The target was a DsrE family protein from Secundilactobacillus, with this sequence: MEIKILIHVDQLDRISEMTSNLTNLLNYRTNHPDDHLAVIVVLNGDAIMATLMPSFRQRVTAFLHAPDVAFHACNNSLNSHGTNPGQLQSGVEVVEAGVVDLAIRQDRGFRYIKP

Its binding site was a mostly helical surface bordered by loops. The binder was an antibody Fv, which began as: VH: DVQLQESGPSLVKPSQTLSLTCSVTGDSISSGVWSWIRKFPGNRLEYMGYVTSSGGAYYNPSLKSRISITRDTSKNQYYLDLNSVTTEDTATYYCANFLLDYWGQGTLVTVSA VL: DIVLTQSPATLSVTPGNSVSLSCRASQSIDKYLHWYQQKSHESPRLLIKYASTRESGIPSRFRGRGRGTRFRLSINSVETEDFGMYFCQQSYDLPLTFGGGTKLEIK

Predicted complex (target, then binder):
């Protein structure tokens, strides 16, 4: 079975719930090896500030090495917070607009979860 | 040449709201992240929080229910409101950028009956 | 919160001698430790960023080292303008936190 999950984080204080959800998804994959898991995490709004902190990379290190998990940062949110893509922790990809990325992924069968 | 300057009352009564202004020159506050820090008697420094150019804010959990940080990009100013103050809020208050490499001169606020 | 513990609290030195100040973090903060000087009635002044990089205009007698949980600031041949408070600060995680400070005073 193919399971496509889109996790949308736009608030800084929801990052810990994001990591809990990711842990649960990877545990599910381990327990169901015949299922294909594809997870995209989209960070925009105030949550963008977390992607700039060194603690973010430590917090998500296990997920950055998972080939079925990707992290997307909204460039428009970086700009509106007075920051830029060069300040992102490595392993986080930039997309032009987070809301457009969310729409495209949902059209491609990703199930929307907002922690 | 970014410069920050705090302004506001130097004396506030207990239970009132402490309100401060940071005026920024040499850069637009719409292009950065801007912080408040305070230094207590006895030299303890506390990071209070920040406001972003979009108006989003972060607050130190130690202050969460009492603090508000806002900005007015048209005046190039950002603000601190600290509610329900006690004498333990007596401190020198500083504005600074997010990386803490630019600081204002600081303003002493005394909370006293 | 990441706790930074500075030692000693006070350090007395005769000008011309060298000193070393310590800062210890409650967890690894890699290189994300910064040093500030604050003299009476002044705002904090950034001396060292990222454990070992001197800020522009800071004299070479100031040197930082460390990684992980243990950091030191050395001042070779202390000058009279160096007396004051020294703080470490971490930028690894929010909230940003500071050490309790070391007072450098004339012996």
């Amino acid at each position: 079975m193919e399971i496509k999950i889109l996790i949308h984080v736009d608030q800084l204080d929801r990052i810990s719930e994001m990591t809990s959800n990711l842990t649960n998804l990877l545990n599910y994959r381990t327990n169901h090896p015949d299922d294909h898991l594809a997870v995209i995490v989209v960070l925009n709004g105030d949550a963008i500030m977390a992607t700039l902190m060194p603690s973010f990379r430590q917090r998500v290190t296990a997920f950055l090495h998972a080939p079925d998990v990707a992290f997307h940062a909204c460039n428009n949110s970086l700009n509106s917070h007075g920051t830029n893509p060069g300040q992102l922790q490595s392993g986080v990809e930039v997309v032009e607009a987070g809301v457009v990325d969310l729409a495209i992924r949902q059209d491609r069968g990703f199930r929307y979860i907002k922690p | 040449d970014v410069q920050l300057q705090e302004s506001g009352p130097s004396l506030v009564k207990p239970s009132q709201t402490l309100s401060l202004t940071c005026s920024v020159t040499g850069d637009s506050i719409s292009s950065g992240v801007w912080s408040w820090i305070r230094k207590f008697p006895g030299n303890r420094l506390e990071y209070m929080g920040y406001v972003t150019s979009s108006g989003g804010a972060y607050y130190n959990p130690s202050l969460k229910s009492r603090i508000s940080i806002t900005r007015d990009t048209s005046k190039n100013q950002y603000y601190l409101d600290l509610n329900s103050v006690t004498t333990e809020d007596t401190a020198t208050y500083y504005c600074a950028n997010f990386l803490l490499d630019y600081w204002g001169q600081g303003t002493l606020v005394t909370v006293s009956a | 919160d990441i706790v930074l513990t500075q030692s000693p609290a006070t350090l007395s030195v005769t000008p011309g001698n060298s000193v070393s100040l310590s800062c210890r973090a409650s967890q690894s903060i890699d290189k994300y430790l910064h040093w500030y000087q604050q003299k009476s009635h002044e705002s904090p002044r950034l001396l060292i960023k990222y454990a070992s990089t001197r800020e522009s205009g800071i004299p070479s007698r100031f040197r930082g080292r460390g990684r992980g949980t243990r950091f030191r600031l050395s001042i070779n041949s202390v000058e009279t303008e160096d007396f004051g408070m020294y703080f470490c600060q971490q930028s690894y995680d929010l909230p940003l936190t500071f050490g309790g400070g070391t007072k450098l005073e004339i012996k």

Binder residues carry HC for the heavy chain or LC for the light chain, and residues without a prefix belong to the target. Numbering is sequential along each chain. All structures and effects on binding described here came from calculation, not experiment.

In the starting model, HC V33, HC Y50 and HC F98 gathered around M49, while HC F98 and LC L94 met M53, and HC Y58 rested on L12. HC V33 and HC T52 lay against H81, and HC S53 hydrogen-bonded to the S80 backbone. LC Y32 and LC Y92 covered P54. LC Y92 also hydrogen-bonded to S55 and Q58, and LC D93 engaged S55 and R59.

## Round 1: HC T52S

HC T52S, in CDR-H2, left predicted binding about the same. Threonine had leaned against H81, whereas serine, a methyl group smaller, hydrogen-bonded to D46. HC S53 also gained a bond to the H81 backbone. The polar gains may have offset the lost packing, and the starting design remained the running best.

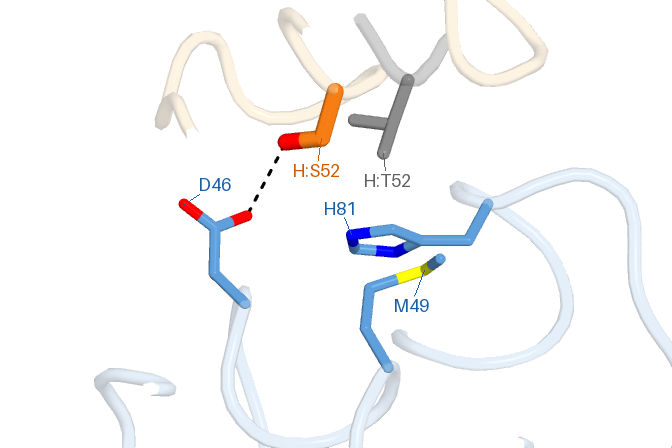
HC T52S near D46, M49 and H81, with the old side chain gray, the new one orange and target residues blue. Dashes in these pictures mark polar contacts in a single prediction; the text counts only contacts that most of the models share.

## Round 2: HC G32L and HC Y58V

HC G32L in CDR-H1, paired with HC Y58V in CDR-H2, ranked far worse. The glycine had grazed H81 and G82, and the tyrosine had covered L12. The variant could not be placed reliably, so crowding by leucine and the short reach of valine were only possible explanations.

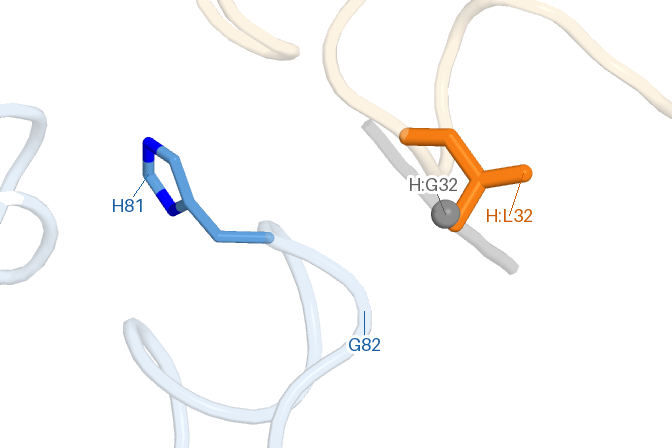
HC G32L beside target H81 and G82.

## Round 3: HC V33I and HC T52R

Together, HC V33I in CDR-H1 and HC T52R were strongly disfavored by the calculation. Both original residues had touched H81, with the valine also meeting M49. No dependable pose emerged. Enlarging two side chains around the same histidine may have overfilled the space.

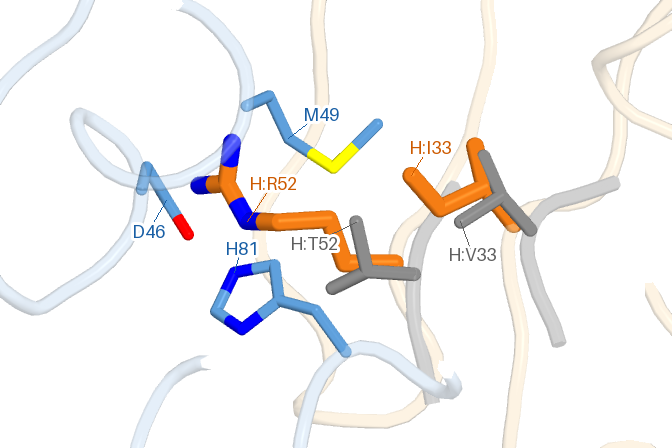
HC V33I and HC T52R laid onto the earlier pose, near target D46, M49 and H81.

## Round 4: HC Y58E and LC L96N

With HC Y58E and the CDR-L3 replacement LC L96N, predicted binding was much weaker. The tyrosine had rested on L12 and the leucine had brushed M53, but the new contacts were uncertain. Polar side chains were plausibly poor partners for these hydrophobic target residues.

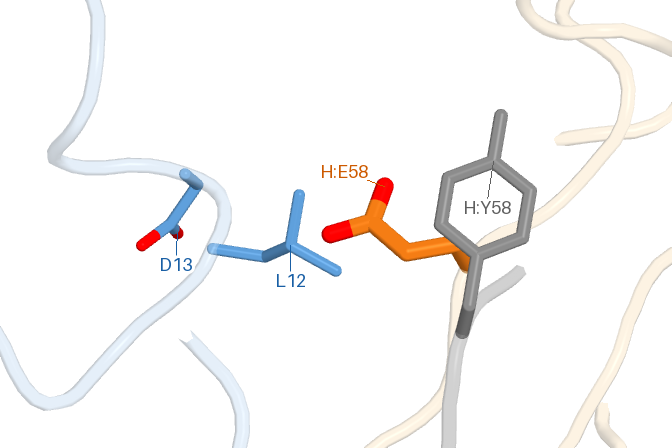
HC Y58E near target L12 and D13.

## Round 5: HC F98Y and LC D93T

HC F98Y in CDR-H3 and LC D93T in CDR-L3 ranked worse as a pair. Tyrosine kept the contact with M49 but lost M53. Threonine still hydrogen-bonded to S55 but no longer packed against it and, being uncharged, gave up the salt bridge to R59. HC Y58 also lost its hold on L12. Any of these losses could have contributed.

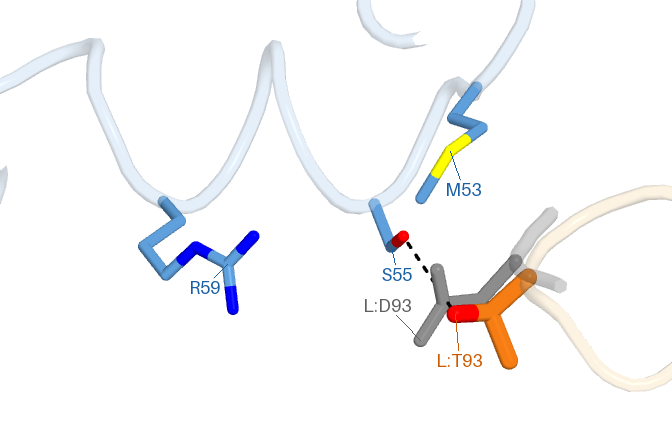
LC D93T with target M53, S55 and R59.

## Round 6: HC V33F

HC V33F alone was expected to hurt binding greatly. Valine had fitted against M49 and H81, while the phenylalanine variant had no trustworthy placement. Both side chains are hydrophobic, so the likely problem was size and shape: a rigid ring needs much more room than valine.

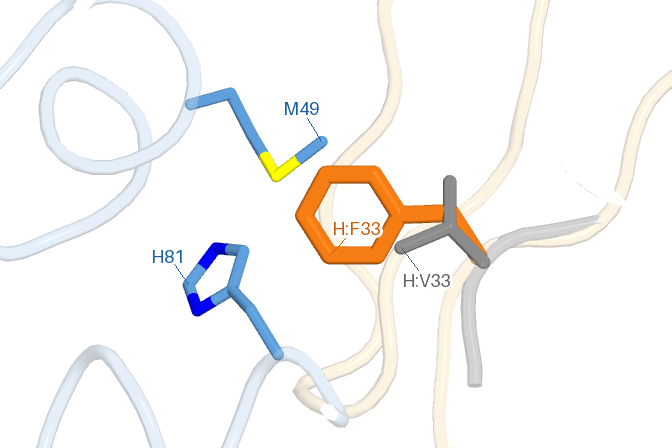
HC V33F overlaid on the earlier pose, beside target M49 and H81.

## Round 7: HC T52L and HC F98V

Combining HC T52L with HC F98V made predicted binding much weaker. The threonine had contacted H81, and the phenylalanine had spanned M49 and M53. The new arrangement was unresolved, but valine may have fallen short of the methionines, or leucine may have been too bulky beside the histidine.

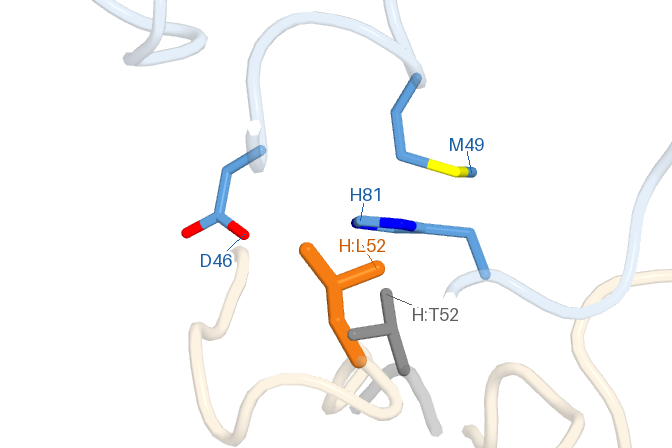
HC T52L near target D46, M49 and H81.

## Round 8: HC G32P and LC Y32L

HC G32P with LC Y32L, in CDR-L1, ranked far below the running best. The glycine had skimmed H81 and G82, and the tyrosine had lain against P54. The model settled on no reliable complex. Proline could have strained the heavy-chain loop, while leucine lacked the flat aromatic face that often suits a proline such as P54.

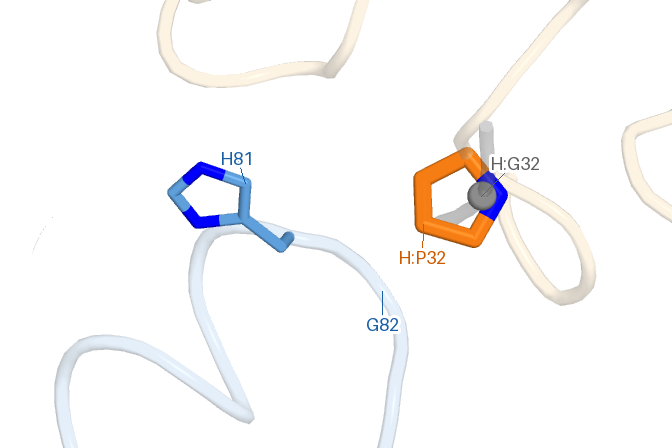
HC G32P placed on the earlier pose, next to target H81 and G82.

## Round 9: LC S91W and LC L94V

LC S91W and LC L94V, both in CDR-L3, were favored by the calculation. Tryptophan, like the serine before it, only grazed M53 and P54, and valine preserved leucine's packing against M53. Elsewhere, HC S53 gained a hydrogen bond to H81. The local contacts did not explain the improvement or show which replacement mattered. Both were carried into the new running best.

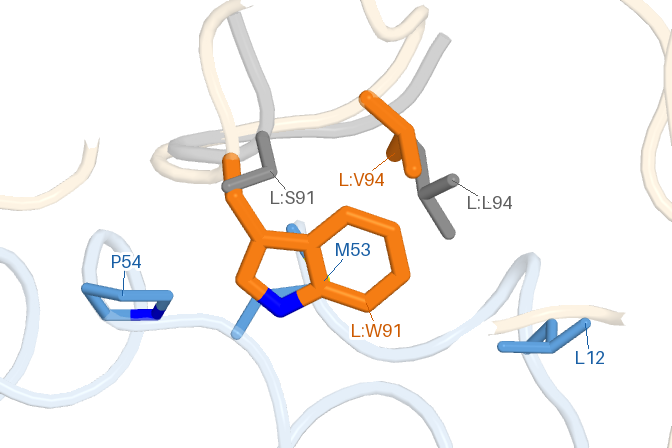
LC S91W and LC L94V with target L12, M53 and P54.

## Round 10: HC S53G and HC S54T

The CDR-H2 replacements HC S53G and HC S54T were heavily disfavored. In the running best, HC S53 hydrogen-bonded to H81 and the S80 backbone, and HC S54 to D46. The variant's pose was uncertain. Glycine removed a hydroxyl and may have loosened the loop, while threonine's extra methyl may have disturbed the approach to D46.

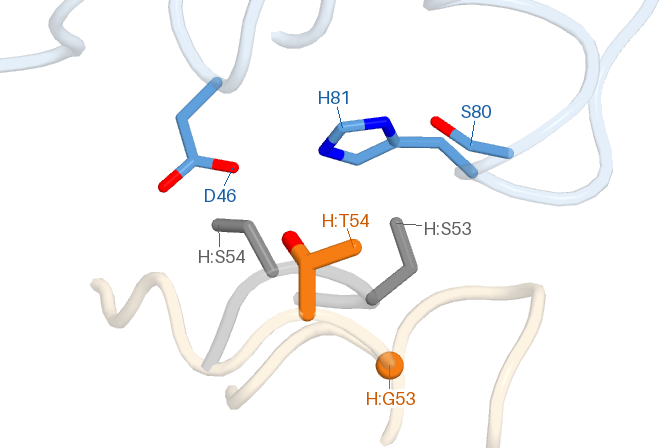
HC S53G and HC S54T superimposed on the earlier pose, near target D46, S80 and H81.

## Round 11: HC T52D and LC Y32F

HC T52D together with LC Y32F ranked much worse. By now the threonine hydrogen-bonded to D46 and lay against both D46 and H81, while the tyrosine still met P54. No credible pose was found. Repulsion between the new aspartate and D46 was a plausible cause, though loss of the tyrosine hydroxyl could not be excluded.

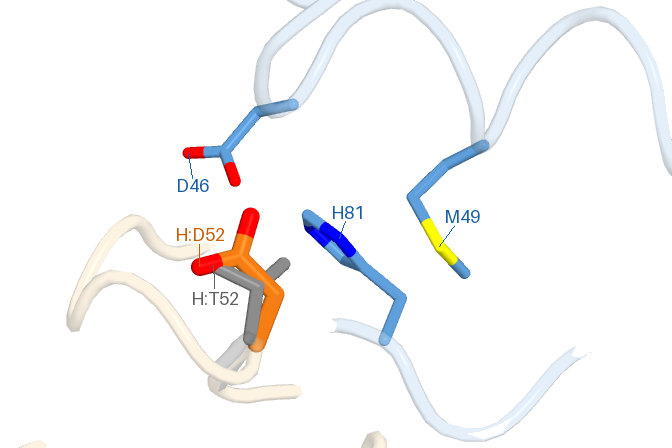
HC T52D laid onto the earlier pose, with target D46, M49 and H81.

## Round 12: HC L99K

With HC L99K, in CDR-H3, predicted binding was stronger. Leucine and lysine each made only glancing contact with Q87, but HC G32 gained a backbone-to-backbone hydrogen bond with S80. Lysine may have suited this polar edge better, or let the neighboring loop settle closer. The replacement joined the running best.

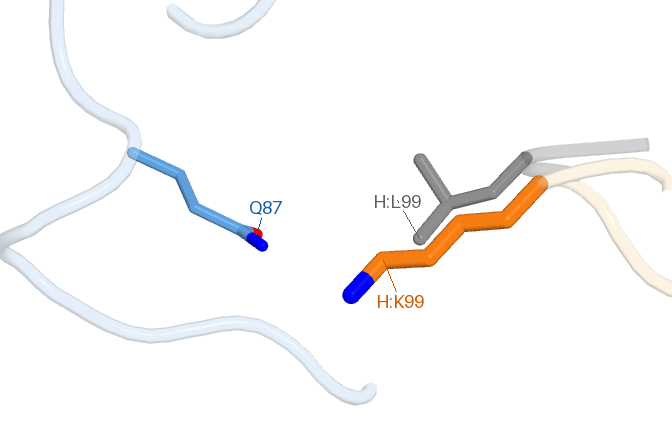
HC L99K beside target Q87.

## Round 13: LC S52R and LC W91S

LC S52R in CDR-L2, with the reversion LC W91S, was expected to hurt considerably. LC position 52 had no stable target contact before or after, and LC position 91 still only brushed M53 and P54. HC F98 even regained packing against M53, so the contacts did not account for the drop. Together with round 9, this hinted that tryptophan supported the binding loops indirectly, although neither round isolated it.

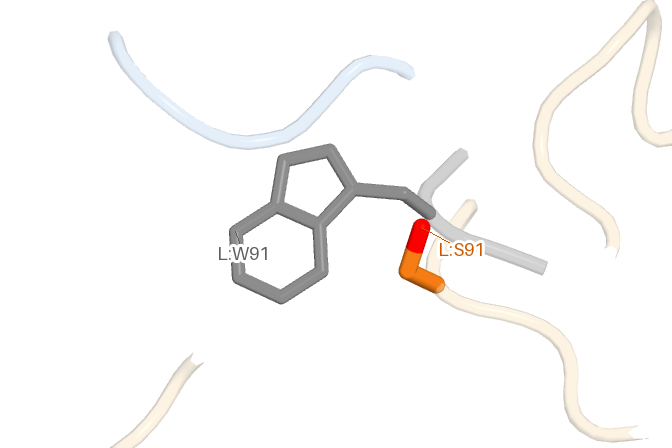
LC W91S, with no target residue close enough to be drawn.

## Round 14: LC D93E

LC D93E made predicted binding far weaker. Aspartate had both hydrogen-bonded to S55 and packed against it, whereas glutamate merely skimmed M53 and S55. Renewed contact between HC F98 and M53 did not compensate. Since the charge was unchanged, the extra methylene probably spoiled a close fit to S55.

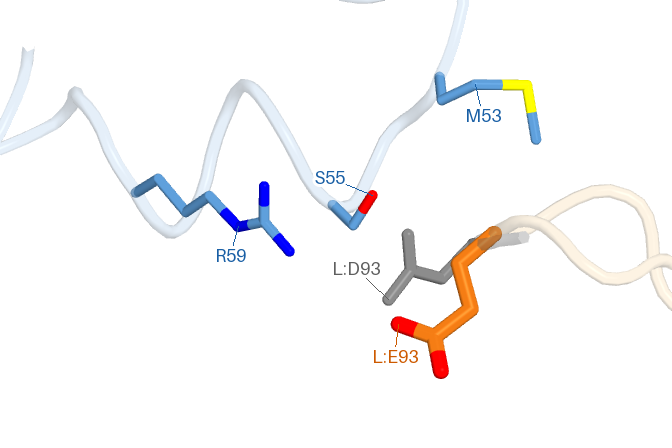
LC D93E near target M53, S55 and R59.

## Round 15: HC S30R and HC S53P

HC S30R in CDR-H1 and HC S53P in CDR-H2 together ranked better. Arginine lost the faint contact that serine had made with S80. Proline traded hydrogen bonds to S80 and H81 for packing against both. HC S31 also settled onto S80, while HC T52 lost its packing with H81. Proline may have stiffened the loop in a useful shape, unlike the glycine of round 10, but its share of the gain was not isolated. Both replacements were kept.

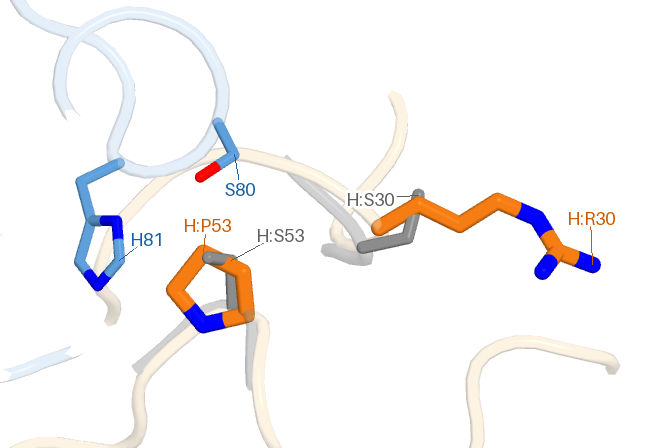
HC S30R and HC S53P with target S80 and H81.

## Round 16: HC F98I

HC F98I was strongly disfavored by the calculation. Isoleucine still met M49, as phenylalanine had, but HC S31 lost its contact with S80. That small change hardly explained so large an effect. With tyrosine and valine also present in poorer variants, the precise shape of phenylalanine seemed to matter.

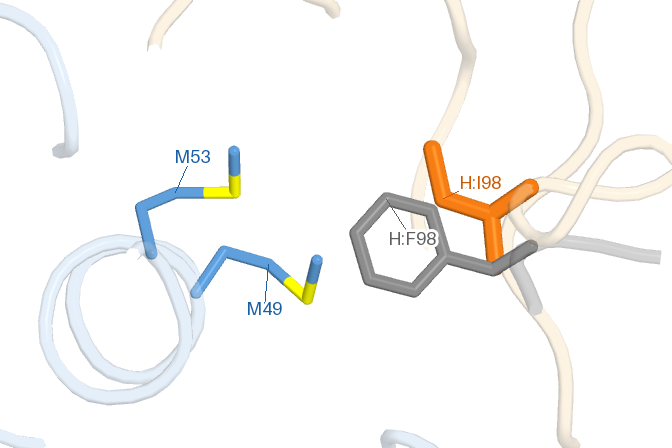
HC F98I beside target M49 and M53.

## Round 17: HC G32N and HC V33A

After HC G32N and HC V33A, predicted binding was weaker. Asparagine lost glycine's backbone bond to S80 and only grazed S80 and H81. Alanine scarcely reached M49, where valine had packed against both M49 and H81. HC S31 exchanged its S80 contact for a backbone bond to G82, and HC Y50 gained contact with L12, apparently too little to repay the losses.

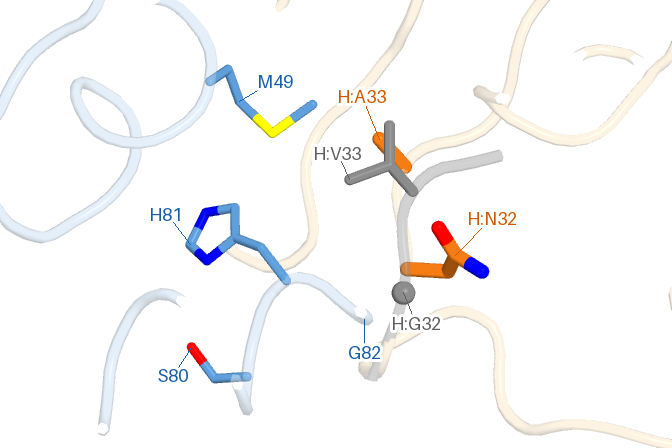
HC G32N and HC V33A near target M49, S80, H81 and G82.

## Round 18: LC Y32W

LC Y32W ranked far worse than the running best. Tryptophan lay against P54 as tyrosine had, so the contacts offered no clear reason. The larger ring may have fitted less well among the surrounding loops.

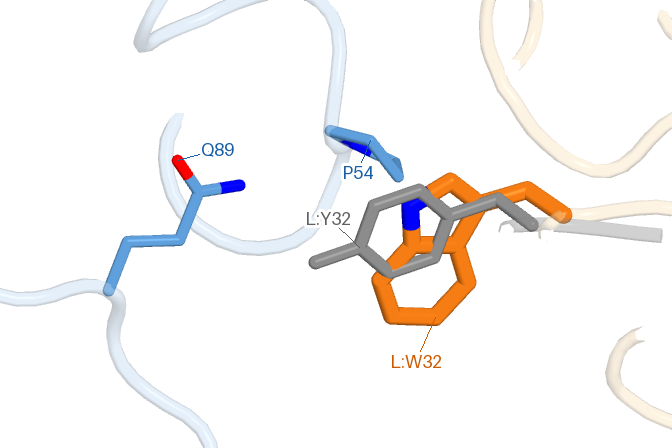
LC Y32W with target P54 and Q89.

## The resulting design

The best design overall came from round 15 and ranked far better than the start. It carried HC S30R, HC S53P, HC L99K, LC S91W and LC L94V, and its interface was predicted with confidence.

Final sequence: VH: DVQLQESGPSLVKPSQTLSLTCSVTGDSIRSGVWSWIRKFPGNRLEYMGYVTPSGGAYYNPSLKSRISITRDTSKNQYYLDLNSVTTEDTATYYCANFKLDYWGQGTLVTVSA VL: DIVLTQSPATLSVTPGNSVSLSCRASQSIDKYLHWYQQKSHESPRLLIKYASTRESGIPSRFRGRGRGTRFRLSINSVETEDFGMYFCQQWYDVPLTFGGGTKLEIK

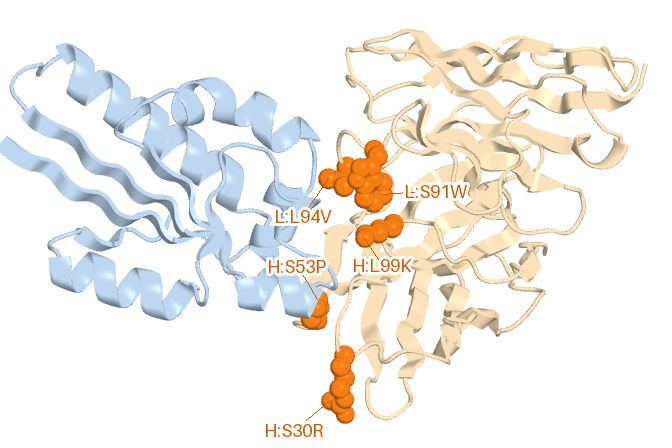
The final complex, with the target pale blue, the binder pale orange and side chains that differ from the start as orange spheres.

## What the predictions favored

The predictions favored closely fitted hydrophobic side chains around the target's methionines: HC V33, HC Y50 and HC F98 on M49, and LC V94 on M53. Beside these, compact residues followed S80 and H81, with HC S31 and HC P53 supplying packing and HC G32 a backbone bond. The small hydroxyl side chains of HC T52 and HC S54 served the acidic D46.

On the light chain, the preferred design held P54 with LC Y32 and LC Y92, and hydrogen-bonded to S55 through LC Y92 and the short LC D93, with LC Y92 also reaching Q58. HC K99 was expected to help despite little direct contact, and LC W91 possibly did the same.

The clearest changes to avoid were those disfavored on their own: an aromatic ring at HC 33, isoleucine at HC 98, a longer acid at LC 93 and tryptophan at LC 32. Paired replacements also argued, less firmly, against bulky or charged residues at HC 52 and against giving up HC G32 or HC Y58. At this site, keeping a side chain's chemical class was often not enough to preserve predicted binding, because its length and shape also had to fit.